Mutations in a minibinder designed against Protein C10

The target is Protein C10 from Chironomini, possibly a single domain of it: MSHSINLETTRSILIDILKAITLPENSKRINDAKSASGKETIKFFQNVFPIVMEIQMQVVTKYGFAGREGLVLYEQLVREFENTDQEIARLREQIRQNYLPPMSSGSSPDILI

The starting minibinder is: SLKELLEKIEALKAQLDALYEERKKNGDDDNEELEKEIESLEKKFFDLLEKYFFLEFFRQLNQ

This is the structural model for those sequences.
């Protein structure tokens, strides 16, 4: 494997993934899957996670990471940058929010009205 | 196995739910140690979820 990426390419890939997630057809797919999941955390993940992974896979293919094996390699490489770069960590968290339910809001509310 | 990993994930969720009930039972009491424990377990829970479903996504392709 001669695939490697630098910091700027990693940032570009992550931005492209976020742009792809916001495309109307993809946003609709994600929102429909969220609606179909109801309130069950595991079912939410089962329905939404594959859609986001498919979008990521399509984007990273443009950078030479083909198929699901390419996505696995990409994920391994990006984790190294995520551990040392705050902007990459922030972008990765934004992507994760599309398939991870907010757990801290699922308990009794601390909200004042 | 993937089934065993899912069982671990569900066990963590049960632990989190118990801590959420403890926080609710305490009302307005600011318990810094309880909040740190909740945050730590939430991070572990989400990390395991991501690993489980990423492996499941990859495994389904190899079937």
């Amino acid at each position: 494997m001669s695939h490697s990426i630098n910091l700027e390419t990693t940032r570009s890939i992550l931005i492209d993934i976020l742009k792809a997630i916001t495309l109307p057809e993809n946003s609709k797919r994600i929102n429909d899957a969220k609606s179909a999941s109801g309130k069950e955390t595991i079912k939410f993940f089962q329905n939404v996670f594959p859609i986001v992974m498919e979008i990521q896979m399509q984007v990273v293919t443009k950078y030479g990471f083909a198929g699901r094996e390419g996505l696995v390699l990409y994920e391994q490489l990006v984790r190294e940058f995520e551990n040392t770069d705050q902007e990459i960590a922030r972008l990765r968290e934004q992507i994760r929010q599309n398939y991870l339910p907010p757990m801290s809001s699922g308990s009794s509310p601390d909200i004042l009205i | 196995s993937l089934k065993e990993l899912l069982e671990k994930i569900e066990a963590l969720k049960a632990q989190l739910d118990a801590l959420y009930e403890e926080r609710k039972k305490n009302g307005d009491d600011d318990n810094e140690e309880l909040e740190k424990e909740i945050e730590s377990l939430e991070k572990k829970f989400f990390d395991l979820l991501e690993k489980y479903f990423f492996l499941e996504f990859f495994r389904q392709l190899n079937q």

All structures and binding changes described here are computed by modelling each variant with the target, and none is measured.

The first candidate, F54M/F58N, is predicted to bind about as well as the starting design, which remains the reference. Binder F54 lies against target F49, M53, L71 and V72, and binder F58 against target R68, E69 and V72. The variant cannot be placed reliably, so contacts do not explain why losing both rings from helix 2 matters so little.

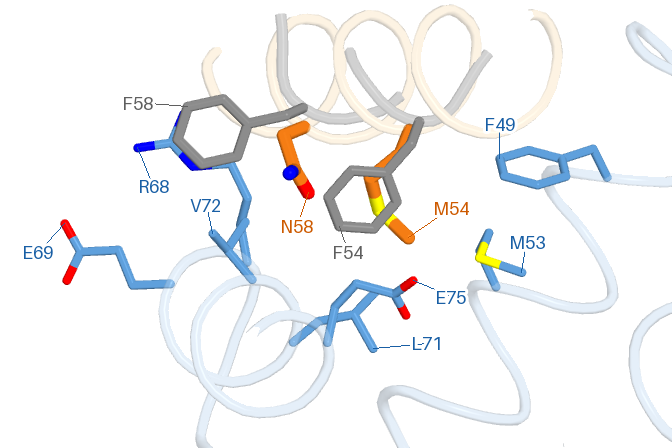
F54M/F58N near target F49, M53, R68 and V72, with old side chains gray, new ones orange and target residues blue. These views use one predicted model apiece and draw its polar contacts as dashes; some don't hold up in repeat predictions, and the text doesn't count them.

K44E/F45L/L49G is expected to be a weaker binder. In the reference, binder F45 rests on target T41 and M103, binder L49 covers target F45, and binder K44 has no stable partner. Reduced nonpolar coverage, a flexible glycine in helix 2 or the charge reversal could each contribute, but the variant's pose is uncertain.

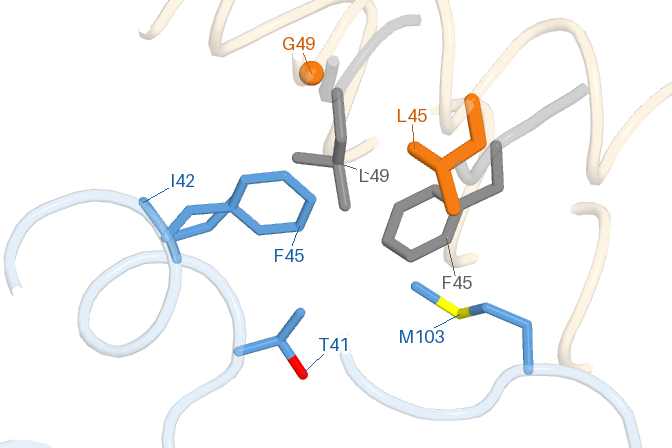
F45L/L49G with target T41, I42, F45 and M103.

F45A/F46Y leaves predicted binding essentially unchanged and is not kept. Alanine at binder position 45 gives up target T41 and M103, while tyrosine at 46 retains target P101 and M103 but loses L100. The binder also shifts, which may compensate for these losses.

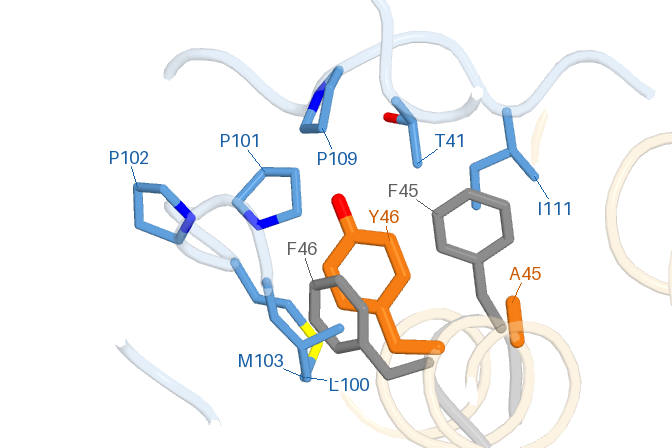
F45A/F46Y with target T41, L100, P101 and M103.

K24Q/L49V is also predicted to be neutral, and the reference stands. Binder position 24, in helix 1, makes no lasting contact as either residue. Valine at 49 still meets target F45, and binder Y20 picks up target M103, so the shorter side chain appears to be tolerated.

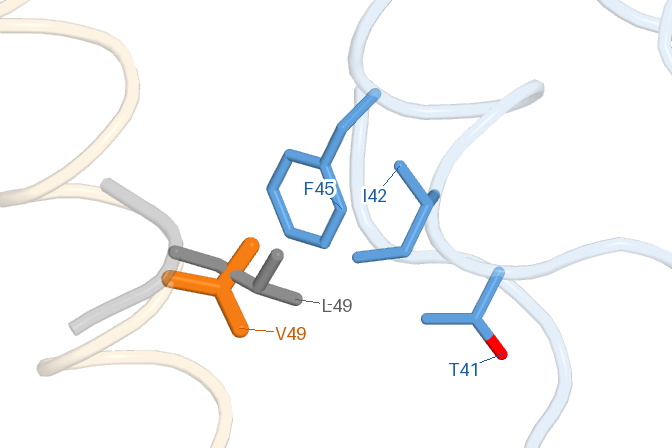
L49V with target T41, I42 and F45.

K13Q/F46L is predicted to improve binding and becomes the reference. Leucine at binder position 46 keeps target P101 and M103 and trades target L100 for F45, whereas position 13, in helix 1, has no consistent contact before or after. A branched aliphatic side chain may fit this nonpolar patch better than a flat ring, although neither mutation is tested alone.

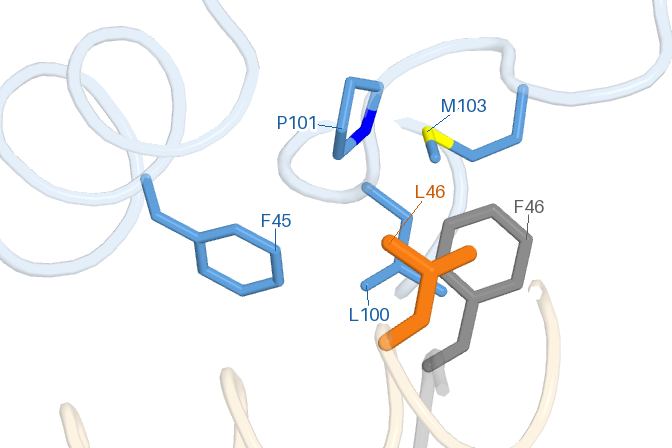
F46L with target F45, L100, P101 and M103.

E39L/L49F/E50R is expected to be a much weaker binder than the new reference. Binder E50 forms a salt bridge with target R96 and a hydrogen bond with target Y99, and arginine would replace that attraction with like charges. The candidate also adds bulk beside target F45 and replaces binder E39, which has no regular partner. Repulsion is a plausible cause, but no dependable pose is available to confirm it.

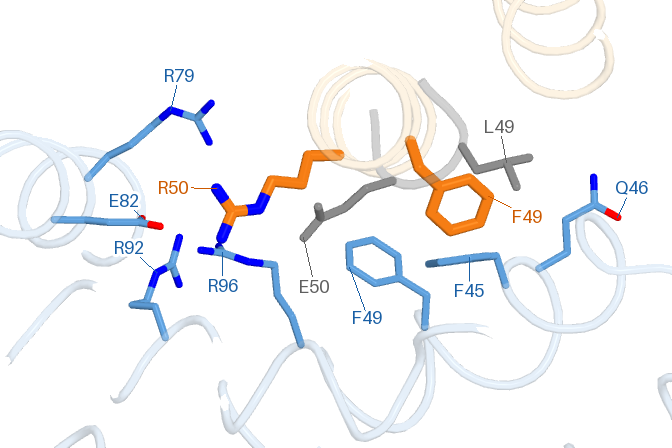
L49F/E50R with target F45, Q46, F49, R92 and R96.

Y20P/E39A/N62T is predicted to impair binding. The original residues contribute little directly: binder Y20 grazes target M103, binder N62 grazes target R68, and binder E39 is unengaged. The new arrangement is unresolved, but proline lacks a backbone amide hydrogen and may disturb helix 1.

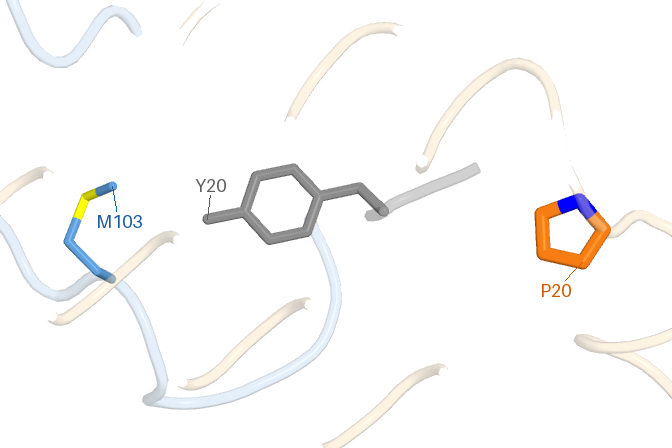
Y20P near target M103, with the variant superimposed on the reference pose.

F45N/E50Y/F58Q is likewise expected to be a weaker binder. Polar amides replace the binder rings that face target T41 and M103 (position 45) and target R68 and V72 (position 58). Tyrosine at 50 removes the charge that pairs with target R96. With the variant's placement in doubt, lost packing and lost charge pairing are both possible explanations.

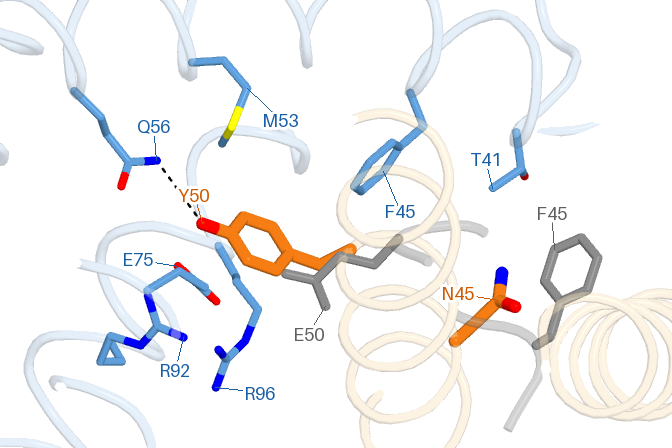
F45N/E50Y with target T41, F45, R92 and R96.

F53Q/F57R is predicted to impair binding severely. Binder F53 sits against target F45, Q46 and F49, and binder F57, a helical turn away, covers target P50, M53 and M57. Glutamine and arginine are probably poor partners for this largely hydrophobic surface, since burying their polar ends is costly. The variant has no well-defined binding mode.

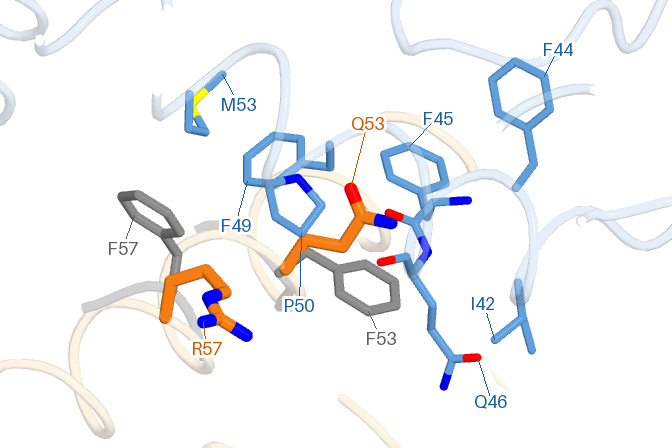
F53Q/F57R superimposed on the reference pose, with target F45, Q46, F49, P50 and M53.

D30I has no appreciable effect on predicted binding and is not retained. The position lies in the loop between the binder's helices, where neither aspartate nor isoleucine holds a contact with the target. The added hydrophobic side chain presumably has nothing to bury itself against.

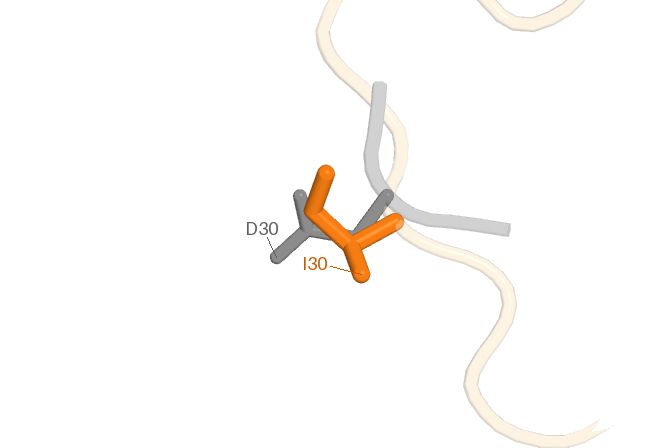
D30I, with no target residue near enough to be drawn.

F58L is expected to be a much stronger binder and becomes the reference. Leucine meets target R68 and V72 just as phenylalanine does, and neighboring binder F57 now also reaches target E54. The gain belongs to this single mutation, although the modest change in contacts does not fully explain its size. A smaller side chain that is still nonpolar may let this end of helix 2 settle more closely.

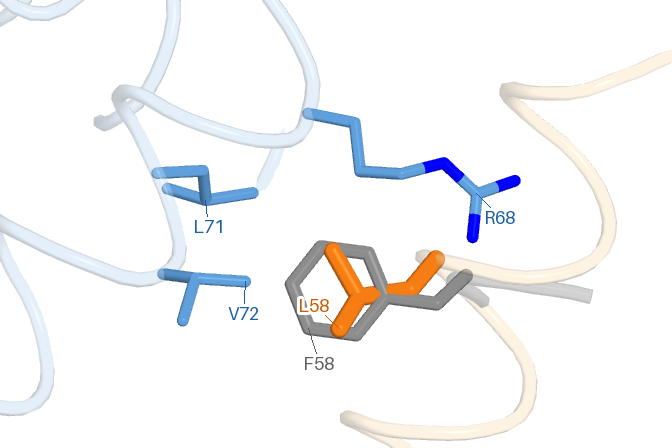
F58L with target R68, L71 and V72.

D29Y/E39G/F45L is predicted to improve binding further, and all three mutations are carried forward. Binder Y29, in the loop, finds no stable partner, and binder G39 only brushes target S105. Leucine at 45 just reaches target T41, whereas phenylalanine packs against both T41 and M103. These contacts offer no clear reason for the gain.

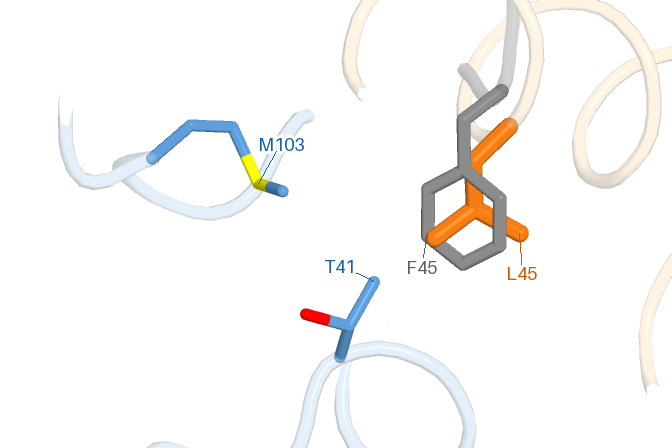
F45L with target T41 and M103.

L6F/D28E/L49G is expected to be a stronger binder and takes over as the reference. Phenylalanine at binder position 6 extends from helix 1 to target I42, a contact that leucine lacks. Glycine at 49 nearly abandons target F45, and loop position 28 remains free. Binder L45 now packs against target T41, and binder E50 exchanges target F45 for F49. Meanwhile, binder L46 loses target L100, and binder D47 loses a salt bridge to target R96.

The new ring may offset the packing lost at 49. Because the reference now contains both F45L and L49G, the earlier result for K44E/F45L/L49G may reflect either K44E or the different sequence background.

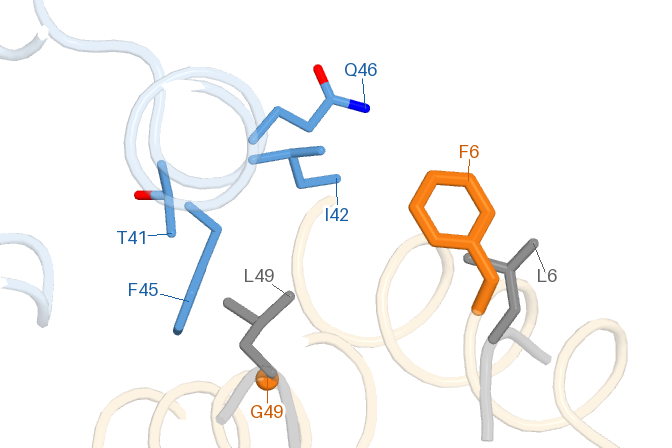
L6F/L49G with target T41, I42, F45 and Q46.

E42D/E50L/F54I is predicted to impair binding greatly. In the reference, binder E42 lies on target M103 and hydrogen-bonds to target S104 and S105, including their backbone. Binder E50 pairs with target R96, and binder F54 spans target F49, M53, L71, V72 and E75. Aspartate may be too short, leucine cannot form a salt bridge, and isoleucine offers less surface than a ring. The variant's pose is too uncertain to distinguish these effects.

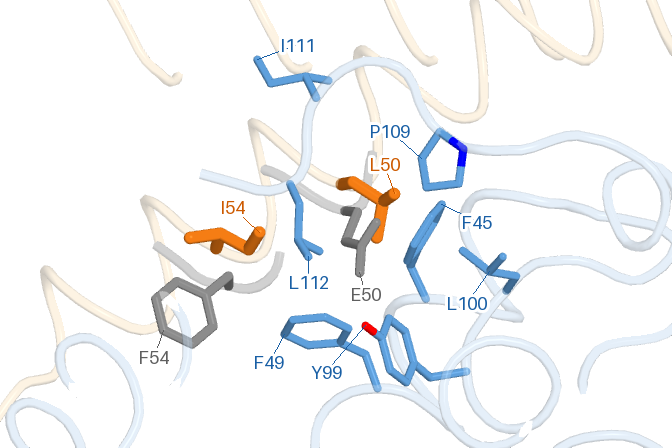
E50L/F54I with target F45, F49, Y99 and L100.

A much weaker binder is also expected from Y20H/L46A/F54M. Methionine at binder position 54 keeps target F49 and M53 but loses L71, V72 and E75. Alanine at 46 makes only glancing contacts in place of leucine's packing against target P101 and M103, and position 20 loses a faint contact with target S104. Binder E42 also releases target S105, and binder E50 releases target F49. Since F54M is tolerated alongside F58N, L46A may bear much of the cost, though the backgrounds differ.

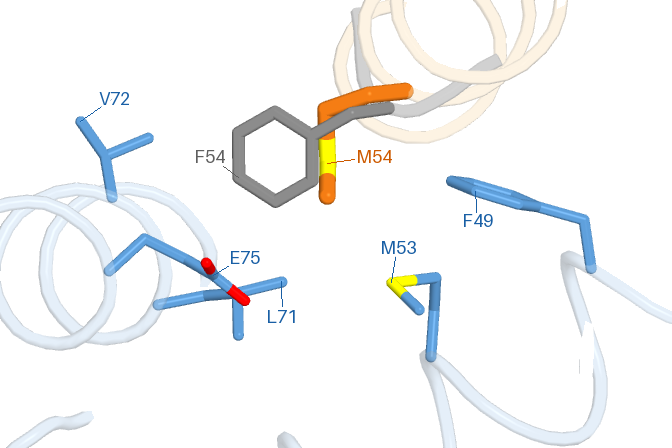
F54M with target F49, M53, L71, V72 and E75.

Q13E/E42F/F53L is predicted to impair binding. Phenylalanine at binder position 42 replaces the hydrogen bonds to target S104 and S105 with packing against target P101, P102, M103 and P109. Binder L53 loses target Q46 and gains I111 and I113. Binder E13 hydrogen-bonds to the backbone of target I111 but lies near the like charge of target D110. The pose shifts, with binder F6 and I9 leaving target I42 for L112 and binder R23 losing its hydrogen bond to target S104. New contacts with the target's C-terminal tail apparently do not repay these losses.

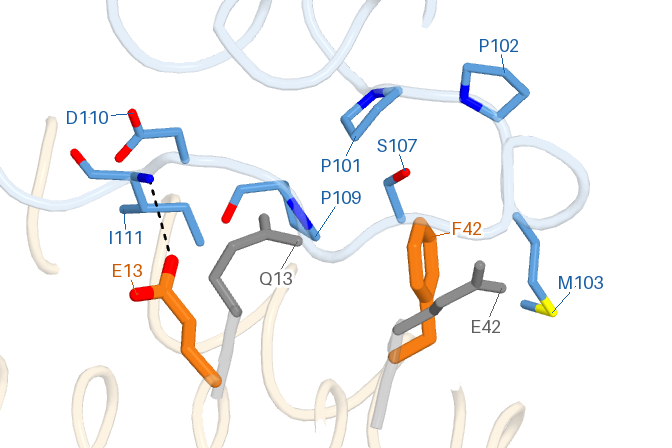
Q13E/E42F with target P101, M103, P109, D110 and I111.

E42M/G49I/F53Y is expected to be a weaker binder as well. Binder M42 touches target M103, S108 and P109 but lacks glutamate's hydrogen bonds. Binder I49 meets target F45 and I111, while binder Y53 keeps the partners of phenylalanine. The binder again moves, and helix 1 engages the tail at the expense of target I42 and S104. The repeated pattern suggests that binder E42 helps hold the pose, although it is never mutated alone.

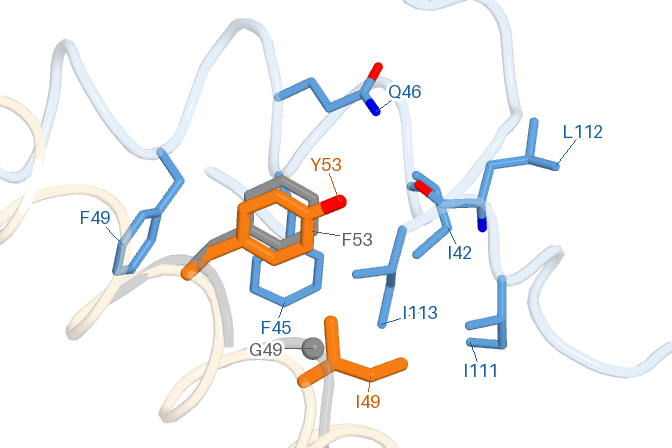
G49I/F53Y with target F45, Q46, F49 and I111.

E50M alone is predicted to impair binding sharply. Binder E50 packs against target F49, Y99 and L100 while forming the salt bridge to R96 and the hydrogen bond to Y99. Methionine has similar reach but no carboxylate, and the variant cannot be positioned with confidence. The polar interactions therefore seem essential, in keeping with the losses predicted for candidates carrying arginine, tyrosine or leucine here.

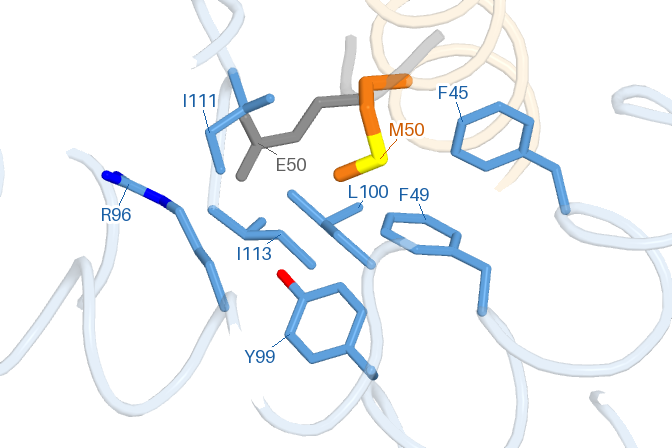
E50M with target F49, R96, Y99 and L100.

The best design overall carries L6F/K13Q/D28E/D29Y/E39G/F45L/F46L/L49G/F58L. Its interface is modelled with confidence, and it is expected to be a much stronger binder than the starting design.

Its sequence is: SLKELFEKIEALQAQLDALYEERKKNGEYDNEELEKEIGSLEKKLLDLGEKYFFLEFLRQLNQ

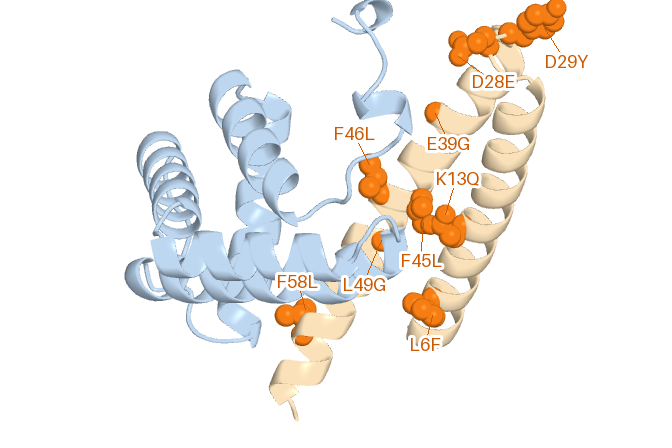
The whole final complex, with the target pale blue, the binder pale orange and side chains that differ from the start as orange spheres.

The predictions favor a binder that presents a hydrophobic face on helix 2 together with well-placed acidic side chains. Binder F53, F54 and F57 cover the target surface around F45, F49, P50, M53 and L71. Leucine suits the flanks: binder L46 against target P101 and M103, binder L45 against target T41, and binder L58 and L61 around target R68. The preference for leucine over phenylalanine is clearest at 58. From helix 1, binder F6 and I9 cover target I42, and binder R23 hydrogen-bonds to target S104. Glutamate is strongly favored at binder position 50, facing target R96 and Y99, and more tentatively at 42, facing target S104 and S105.

Binder position 49 can be small in a suitable background, and loop positions 28 to 30 tolerate the changes tried. The predictions argue against removing either interface glutamate or making positions 53 and 57 polar together. On the less direct evidence of combined mutations, they also disfavor alanine at 46, proline in helix 1, and trading the contacts at target I42 and S104 for packing against the end of the target's tail.